The target, a transposase IS110-like N-terminal domain-containing protein from Fervidobacterium thailandense: MLFVGVDISTTKFDVAVINQQFKFITSKSFPFNSDGFSEFITFLKKFNEPLTIAMEASGSFTLNLFEFLNEHNFNVFILHPSSLFRQKAFHPKIKN

The starting antibody Fv: VH: EVQLVESGGGLMRPGGSLKLSCAASGFIVGSAHMSWVRQTPEKRLEWVAYISPGEGETYYADTEKGRFTISRDNAKNTLYLQLSSLKIEDTAMYYCVRIRRFFKEFKYWGQGTSVTVSS VL: DIKMTQSPSSMYASLGERVTFTCKASQDVDDILSWFQQRPGKSPKTLIYRAEFLLDGVPSRFSGSGSGQDYSLTISSLEYEDMGVYFCLQLKSAPLTFGGGTKLELK

Here is the predicted structure of the unmutated complex.
Amino acid sequence: MLFVGVDISTTKFDVAVINQQFKFITSKSFPFNSDGFSEFITFLKKFNEPLTIAMEASGSFTLNLFEFLNEHNFNVFILHPSSLFRQKAFHPKIKN
Amino acid sequence: EVQLVESGGGLMRPGGSLKLSCAASGFIVGSAHMSWVRQTPEKRLEWVAYISPGEGETYYADTEKGRFTISRDNAKNTLYLQLSSLKIEDTAMYYCVRIRRFFKEFKYWGQGTSVTVSS
Amino acid sequence: DIKMTQSPSSMYASLGERVTFTCKASQDVDDILSWFQQRPGKSPKTLIYRAEFLLDGVPSRFSGSGSGQDYSLTISSLEYEDMGVYFCLQLKSAPLTFGGGTKLELK
Repeated sequence: MLFVGVDISTTKFDVAVINQQFKFITSKSFPFNSDGFSEFITFLKKFNEPLTIAMEASGSFTLNLFEFLNEHNFNVFILHPSSLFRQKAFHPKIKN
Repeated sequence: EVQLVESGGGLMRPGGSLKLSCAASGFIVGSAHMSWVRQTPEKRLEWVAYISPGEGETYYADTEKGRFTISRDNAKNTLYLQLSSLKIEDTAMYYCVRIRRFFKEFKYWGQGTSVTVSS
Repeated sequence: DIKMTQSPSSMYASLGERVTFTCKASQDVDDILSWFQQRPGKSPKTLIYRAEFLLDGVPSRFSGSGSGQDYSLTISSLEYEDMGVYFCLQLKSAPLTFGGGTKLELK
């Protein structure tokens, strides 16, 4: 199983491929348009493992790509926006 | 294309207040992991603050000790840093940065905005 | 807090030489480590993320290595444009912490 993380910008999206041991495998960027979506599908099909695709919510941009991937039967999720840090809530420098 | 443009720096006296701005383009600031980093006159880089996407969970470096507030205005696509109770050691070039979650890196740096605190 | 230590604080090298920078973390950072270059008078520029991966547009003469607490950045053949200060950064946990930097100057 591979994890595929998608970071969305207005003109392109950046893709990171990470294994179950959290090792970074590869990355690629695609234009945020129909050609880029098709290139992304081709890129994903090169892997011979089940894929779980995760995207951070980024408004309507996220939904466009999500619907496209879902229509092509990929296992895709929109993640709840959350902190990058795994520090416990009682870390004294993080409390506000 | 992603761009970050910092502004609002200046010359201040100790005890003063200043609000820095970072205008972002090419992405939605409210959907991004954003941070402020500063560089002292001795060229030391220091992390200052972070705000998460969505609900905006905030984290601060020990050096701010409740004096700084990170915030954003999603309608203006702008990140802010409110500096209060300024000290001479707050003198630095202030940069805003976007952190890419799955890459764990600062890809984009602006030119910075300079804050000088002197008596 | 995770302390990042870079040594030496400065070094001199000739064009075409192999140059290696080191960065030591006070605890395991799980390869969540970046390298930055700052040329004189410029903003920092990211070179390496996750210890070993080059950002797009970074020359292939740069490479990153290491794991756990010990990390290195190597320039295989020094070019004039490589002069500046090199910083490491851990992004594993808050507070995010930088190394003190290593200044690279031409012999």

The site centered on target strands bearing Asp7, Asp14, Phe24 and Glu56, with neighboring loops around Thr10, Ser58 and Ser83 to Phe85. CDR-H3 lay against the strands, and the other loops flanked it. Numbering is sequential along each chain; antibody residues are marked VH or VL, and unmarked residues are the target's. All structures and effects were computed rather than measured, with outcomes drawn from comparisons of predicted interfaces.

## Candidate 1: VH K104R, VL L96P

Together, these edits raised computed binding. In CDR-H3, VH Lys104 had only grazed Leu84, whereas arginine, with its greater reach and additional donors, hydrogen-bonded to the Gln87 backbone. In CDR-L3, VL Pro96 rested against Phe85 as leucine had. New packing also appeared between VH Trp47 and Phe85, VH Phe102 and Phe90, and VL Phe53 and Ile25. The pair became part of the parent sequence, the running best on which later edits were made.

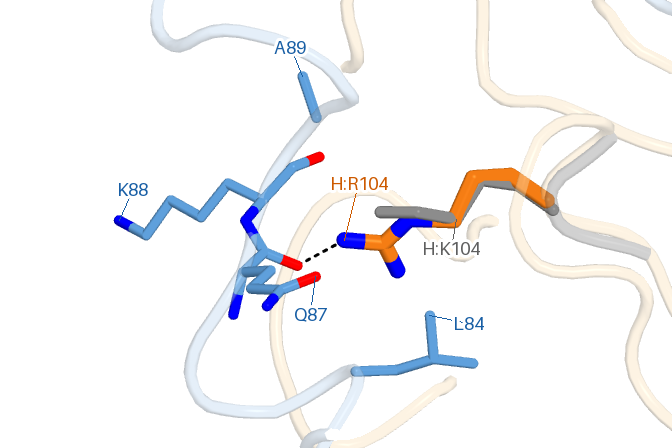
VH K104R near target Leu84 and Gln87, with the old side chain gray, the new one orange and target residues blue. Here and below, any dashes link polar atoms that lie close in one sampled model; the text goes by what most predictions agree on, which may be fewer bonds.

## Candidate 2: VH G26N, VH S31D

Predicted affinity was about the same after these CDR-H1 edits. VH Asn26 reproduced glycine's backbone hydrogen bonds with Thr10. VH Asp31 kept serine's packing against Ser58 and added a hydrogen bond to it, with no evident net benefit. The parent sequence was unchanged.

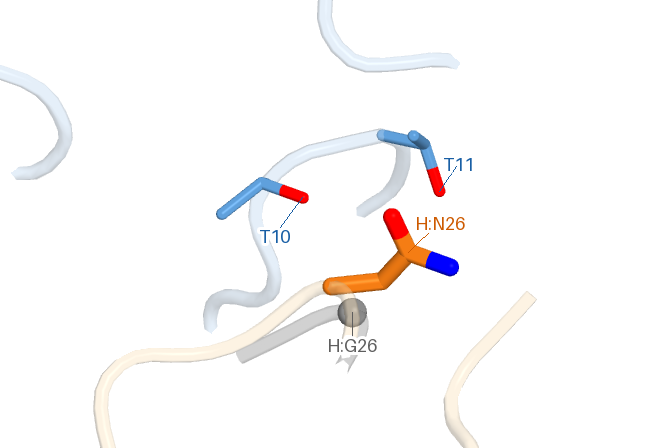
VH G26N beside target Thr10 and Thr11.

## Candidate 3: VH I28T, VL F53I

This pair brought a predicted loss and was dropped. In CDR-H1, the smaller, polar VH Thr28 gave up isoleucine's contact with Phe61. In CDR-L2, VL Ile53 retained Phe24 but no longer reached Ile25, and VH Phe103 also lost contact with Phe24. Reduced hydrophobic packing at either position could have been responsible.

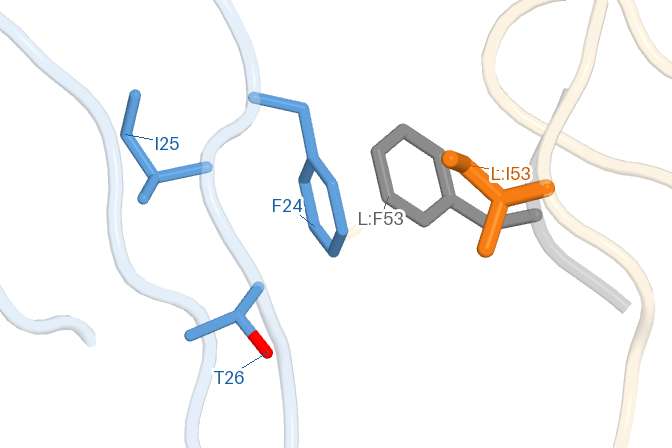
VL F53I beside target Phe24, Ile25 and Thr26.

## Candidate 4: VH G26N, VH R98G, VH R101K, VL D30S

Computed binding went up, and all four edits entered the parent sequence. In CDR-H3, VH Lys101 preserved arginine's salt bridge with Glu56 and its packing against Leu84. It traded a hydrogen bond to Gln87 for one to Ser82, and its backbone bonded to Asp7. VH Asn26 gave up the backbone-to-backbone bond with Thr10 but kept the other and gained contact with Thr11.

VH Gly98 forfeited arginine's hydrogen bonds to Ile8 and Ser9, while an unfavorable approach of VH Lys107 to Lys12 disappeared. VL position 30, in CDR-L1, had no lasting contact in either form. CDR-H3 may have settled more comfortably, although no single edit could be credited.

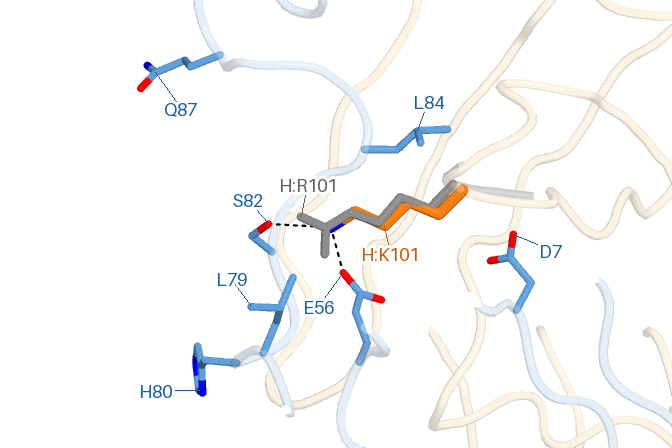
VH R101K among target Asp7, Glu56, Ser82, Leu84 and Gln87.

## Candidate 5: VH F27L, VH S31D

These CDR-H1 edits were predicted to boost binding, and both were kept. VH Leu27 brushed Ser9 and Thr10, where phenylalanine had brushed only Thr10. VH Asp31 again hydrogen-bonded to Ser58, and VH Asn26 recovered its backbone-to-backbone bond with Thr10. Since S31D had been part of a neutral pair earlier, the gain may have depended on leucine or on the altered surroundings.

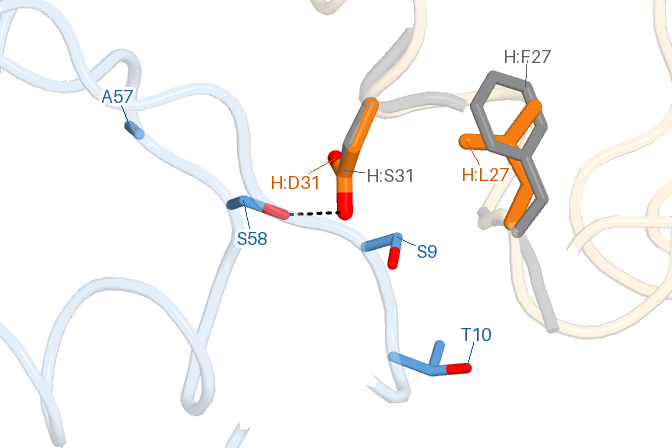
VH S31D and F27L near target Ser9, Thr10, Ala57 and Ser58.

## Candidate 6: VL L55E

This single edit gave a predicted gain and joined the parent sequence. Neither leucine nor glutamate at this CDR-L2 position made a stable contact with the target, so the contacts did not explain the result. An indirect effect on loop shape or electrostatics was possible.

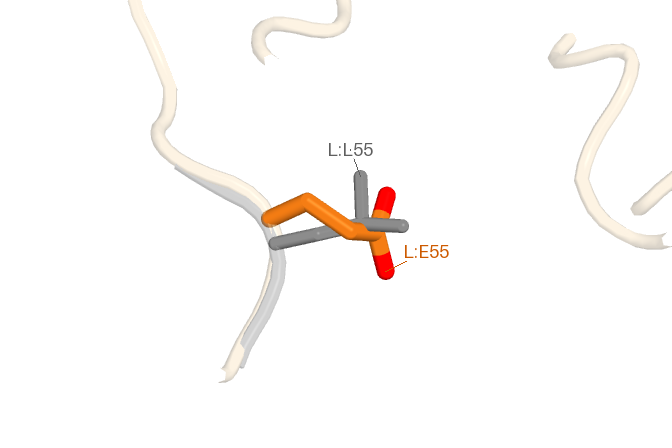
VL L55E, with no target residue close enough to be drawn.

## Candidate 7: VL R50E, VL L91P

Computed binding fell steeply, and the pair was rejected. VL Glu50 in CDR-L2 still lay against Phe24, while VL Pro91 in CDR-L3 exchanged leucine's faint contact with Phe85 for packing against Phe90. Despite some new packing elsewhere, VH Asn26 lost a bond to Thr10, VH Tyr108 lost its bond to Lys12, and VH Lys107 again approached that lysine. The charge reversal, proline's backbone constraint or both may have shifted the interface.

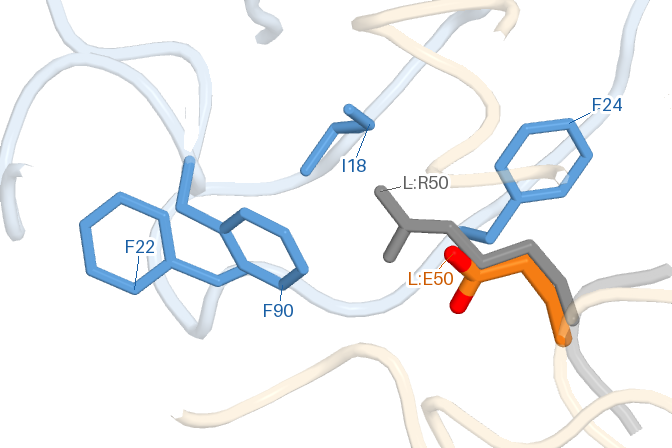
VL R50E near target Ile18, Phe22, Phe24 and Phe90.

## Candidate 8: VH E57I, VH F103H, VL F53L, VL A94Q

Predicted affinity was far lower, and none of these edits was retained. In CDR-H2, VH Ile57 could not form glutamate's salt bridge with Arg86 and scarcely reached Ser83. In CDR-H3, VH His103 kept most of phenylalanine's packing and hydrogen-bonded to Asp7 and Ser27, but placed a more polar ring against Val15, Ala16 and Phe24. VL Leu53 lost Ile25, while VL Gln94 in CDR-L3 maintained contact with Phe85. Several costs probably accumulated.

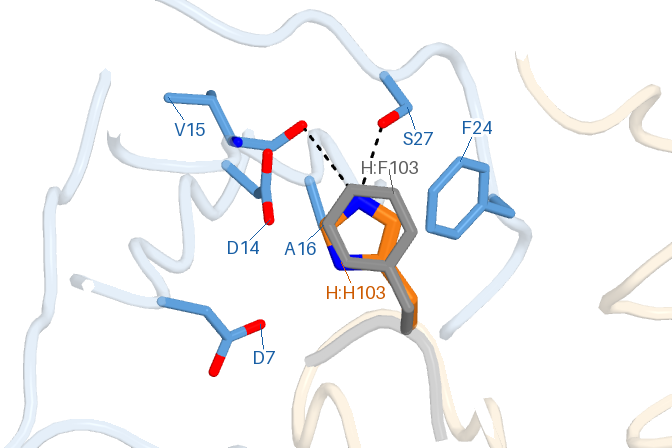
VH F103H among target Asp7, Asp14, Val15, Ala16, Phe24 and Ser27.

## Candidate 9: VH D31N, VL F53R

The result was a predicted loss, so the parent sequence stood. VH Asn31 stayed against Ser58 but lacked the hydrogen bond made by aspartate, a stronger acceptor. VL Arg53, like isoleucine and leucine before it, touched Phe24 without engaging Ile25. Either missing contact might have mattered.

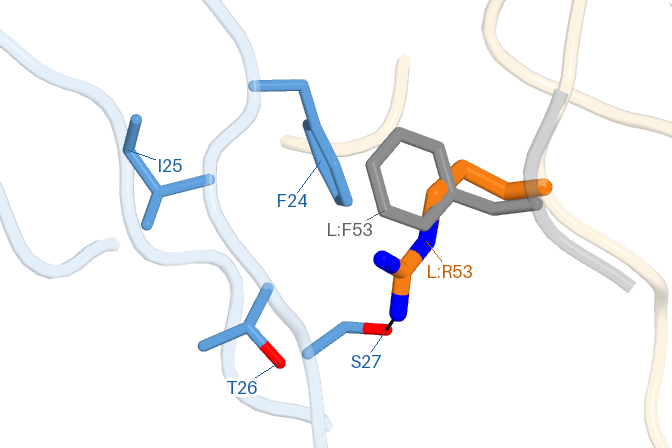
VL F53R beside target Phe24, Ile25, Thr26 and Ser27.

## Candidate 10: VL R50K, VL P96V

Computed binding went down, and both edits were set aside. VL Lys50 still met Phe24 and VL Val96 still met Phe85, leaving no obvious explanation in the contacts. Arginine's flat guanidinium group may have suited the aromatic ring better, or proline may have steadied CDR-L3.

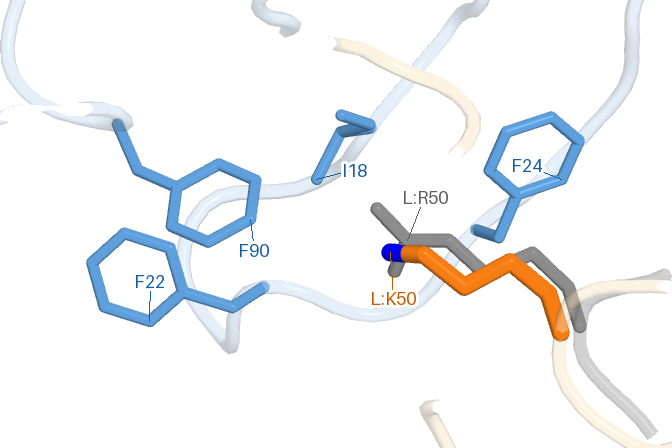
VL R50K near target Ile18, Phe22, Phe24 and Phe90.

## Candidate 11: VH Y59S, VH F102R

This combination was predicted to diminish binding severely and was discarded. The complex could not be modelled reliably, so the new contacts were unknown. In the parent sequence, VH Tyr59 of CDR-H2 covered Ser83 and Phe85, and VH Phe102 of CDR-H3 lay across Phe3, Gly5, Val6 and Asp7. A charged arginine was plausibly a poor match for that largely nonpolar strand, though the lost tyrosine could also have contributed.

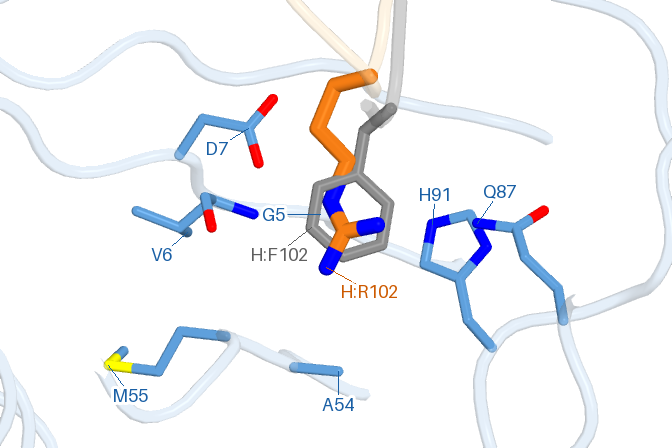
VH F102R near target Gly5, Val6, Asp7 and Ala54.

## Candidate 12: VH F103Q

On its own, this edit lowered predicted affinity and was not kept. VH Gln103 hydrogen-bonded to Ser27 and the Val15 backbone and still touched Phe24, but lost phenylalanine's packing across Asp14, Val15 and Ala16. VH Asn26 also loosened its hold on Thr10 and Thr11. The new hydrogen bonds apparently could not replace a broad nonpolar ring, consistent with the histidine-containing candidate.

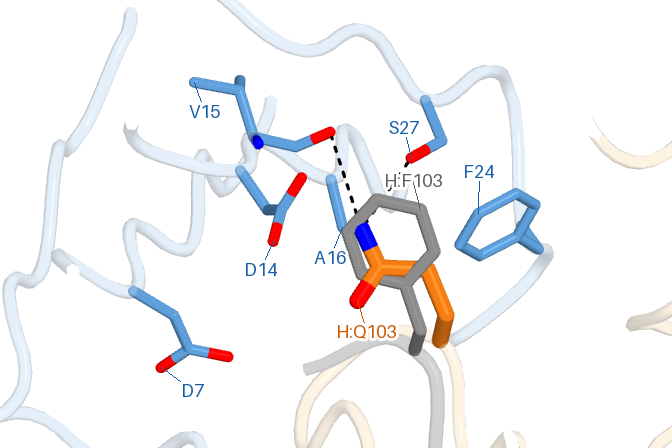
VH F103Q among target Asp14, Val15, Ala16, Phe24 and Ser27.

## Candidate 13: VL R50Y

A predicted loss followed, and arginine remained in the parent sequence. VL Tyr50 contacted Phe24 just as arginine had, so the contacts gave no clear cause. Together with the glutamate and lysine candidates, this suggested a preference for arginine's particular combination of shape and charge, although only tyrosine was tested alone.

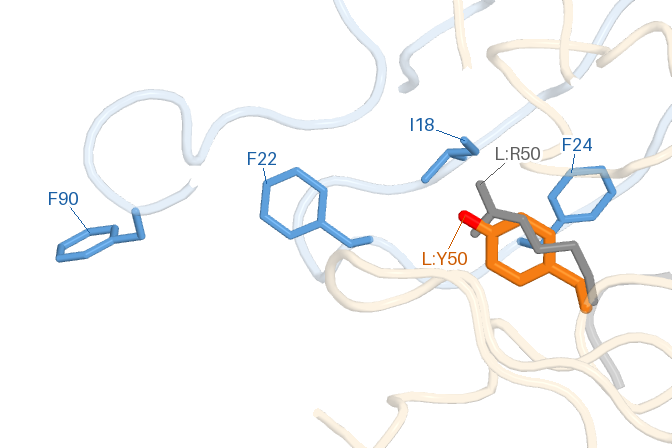
VL R50Y near target Ile18, Phe22, Phe24 and Phe90.

## Candidate 14: VH Y59T

Computed binding was essentially unchanged, and the edit was not carried forward. VH Thr59 kept Phe85 but lost Ser83, while hydrogen bonds from VH Asn26 to Thr10 and VH Lys101 to Ser82 also lapsed. Tolerance of a small side chain here pointed to F102R as the likelier cause of the large loss in candidate 11, though serine was never tested alone.

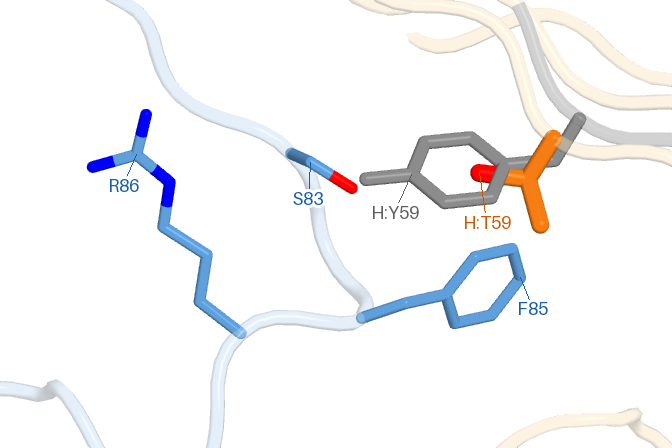
VH Y59T beside target Ser83, Phe85 and Arg86.

## Candidate 15: VH R100K, VH K101E, VH F103M, VH R104K

These CDR-H3 edits produced a large predicted loss and were rejected. No dependable binding arrangement emerged. In the parent sequence, VH Arg100 and VH Lys101 formed salt bridges with Asp14 and Glu56, VH Phe103 covered the strand around Val15, and VH Arg104 bonded to the Leu84 backbone. Glutamate facing Glu56 would be expected to repel it, but the four effects could not be separated.

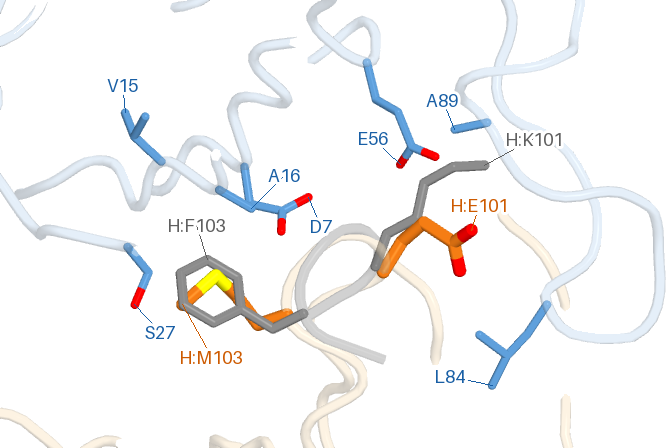
VH F103M and K101E near target Asp7, Val15, Ala16, Glu56 and Leu84.

## The resulting design

Candidate 6 was the best overall, with a confidently modelled interface and far higher predicted affinity than the start. It carried VH G26N, F27L, S31D, R98G, R101K and K104R, together with VL D30S, L55E and L96P.

Its sequence: VH: EVQLVESGGGLMRPGGSLKLSCAASNLIVGDAHMSWVRQTPEKRLEWVAYISPGEGETYYADTEKGRFTISRDNAKNTLYLQLSSLKIEDTAMYYCVGIRKFFREFKYWGQGTSVTVSS VL: DIKMTQSPSSMYASLGERVTFTCKASQDVSDILSWFQQRPGKSPKTLIYRAEFLEDGVPSRFSGSGSGQDYSLTISSLEYEDMGVYFCLQLKSAPPTFGGGTKLELK

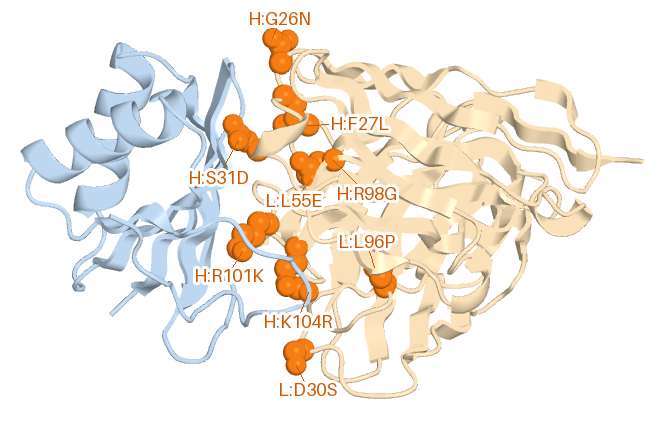
The final complex, with the target pale blue, the binder pale orange and side chains that differ from the start shown as orange spheres.

The predictions favored a CDR-H3 combining positive charge with aromatic packing: VH Arg100 and VH Lys101 facing Asp14 and Glu56, VH Arg104 reaching the target backbone, and VH Phe102 and VH Phe103 covering the strands. Around this core, they favored hydrophobic VH Ile28 against Phe61, acidic VH Asp31 and VH Glu57 toward Ser58 and Arg86, and VL Arg50 and aromatic VL Phe53 against Phe24. VH Trp47, VH Tyr50 and VL Pro96 helped enclose Phe85, while VH position 59 tolerated threonine. VL Glu55 was favored without a direct contact.

Many of these preferences rested on combined edits, and the clearest single-edit warnings were glutamine at VH 103 and tyrosine at VL 50. More broadly, the predictions argued against polar or charged replacements for the CDR-H3 phenylalanines, an acid opposite Glu56, and giving up hydrophobic contact with Phe61 or Ile25.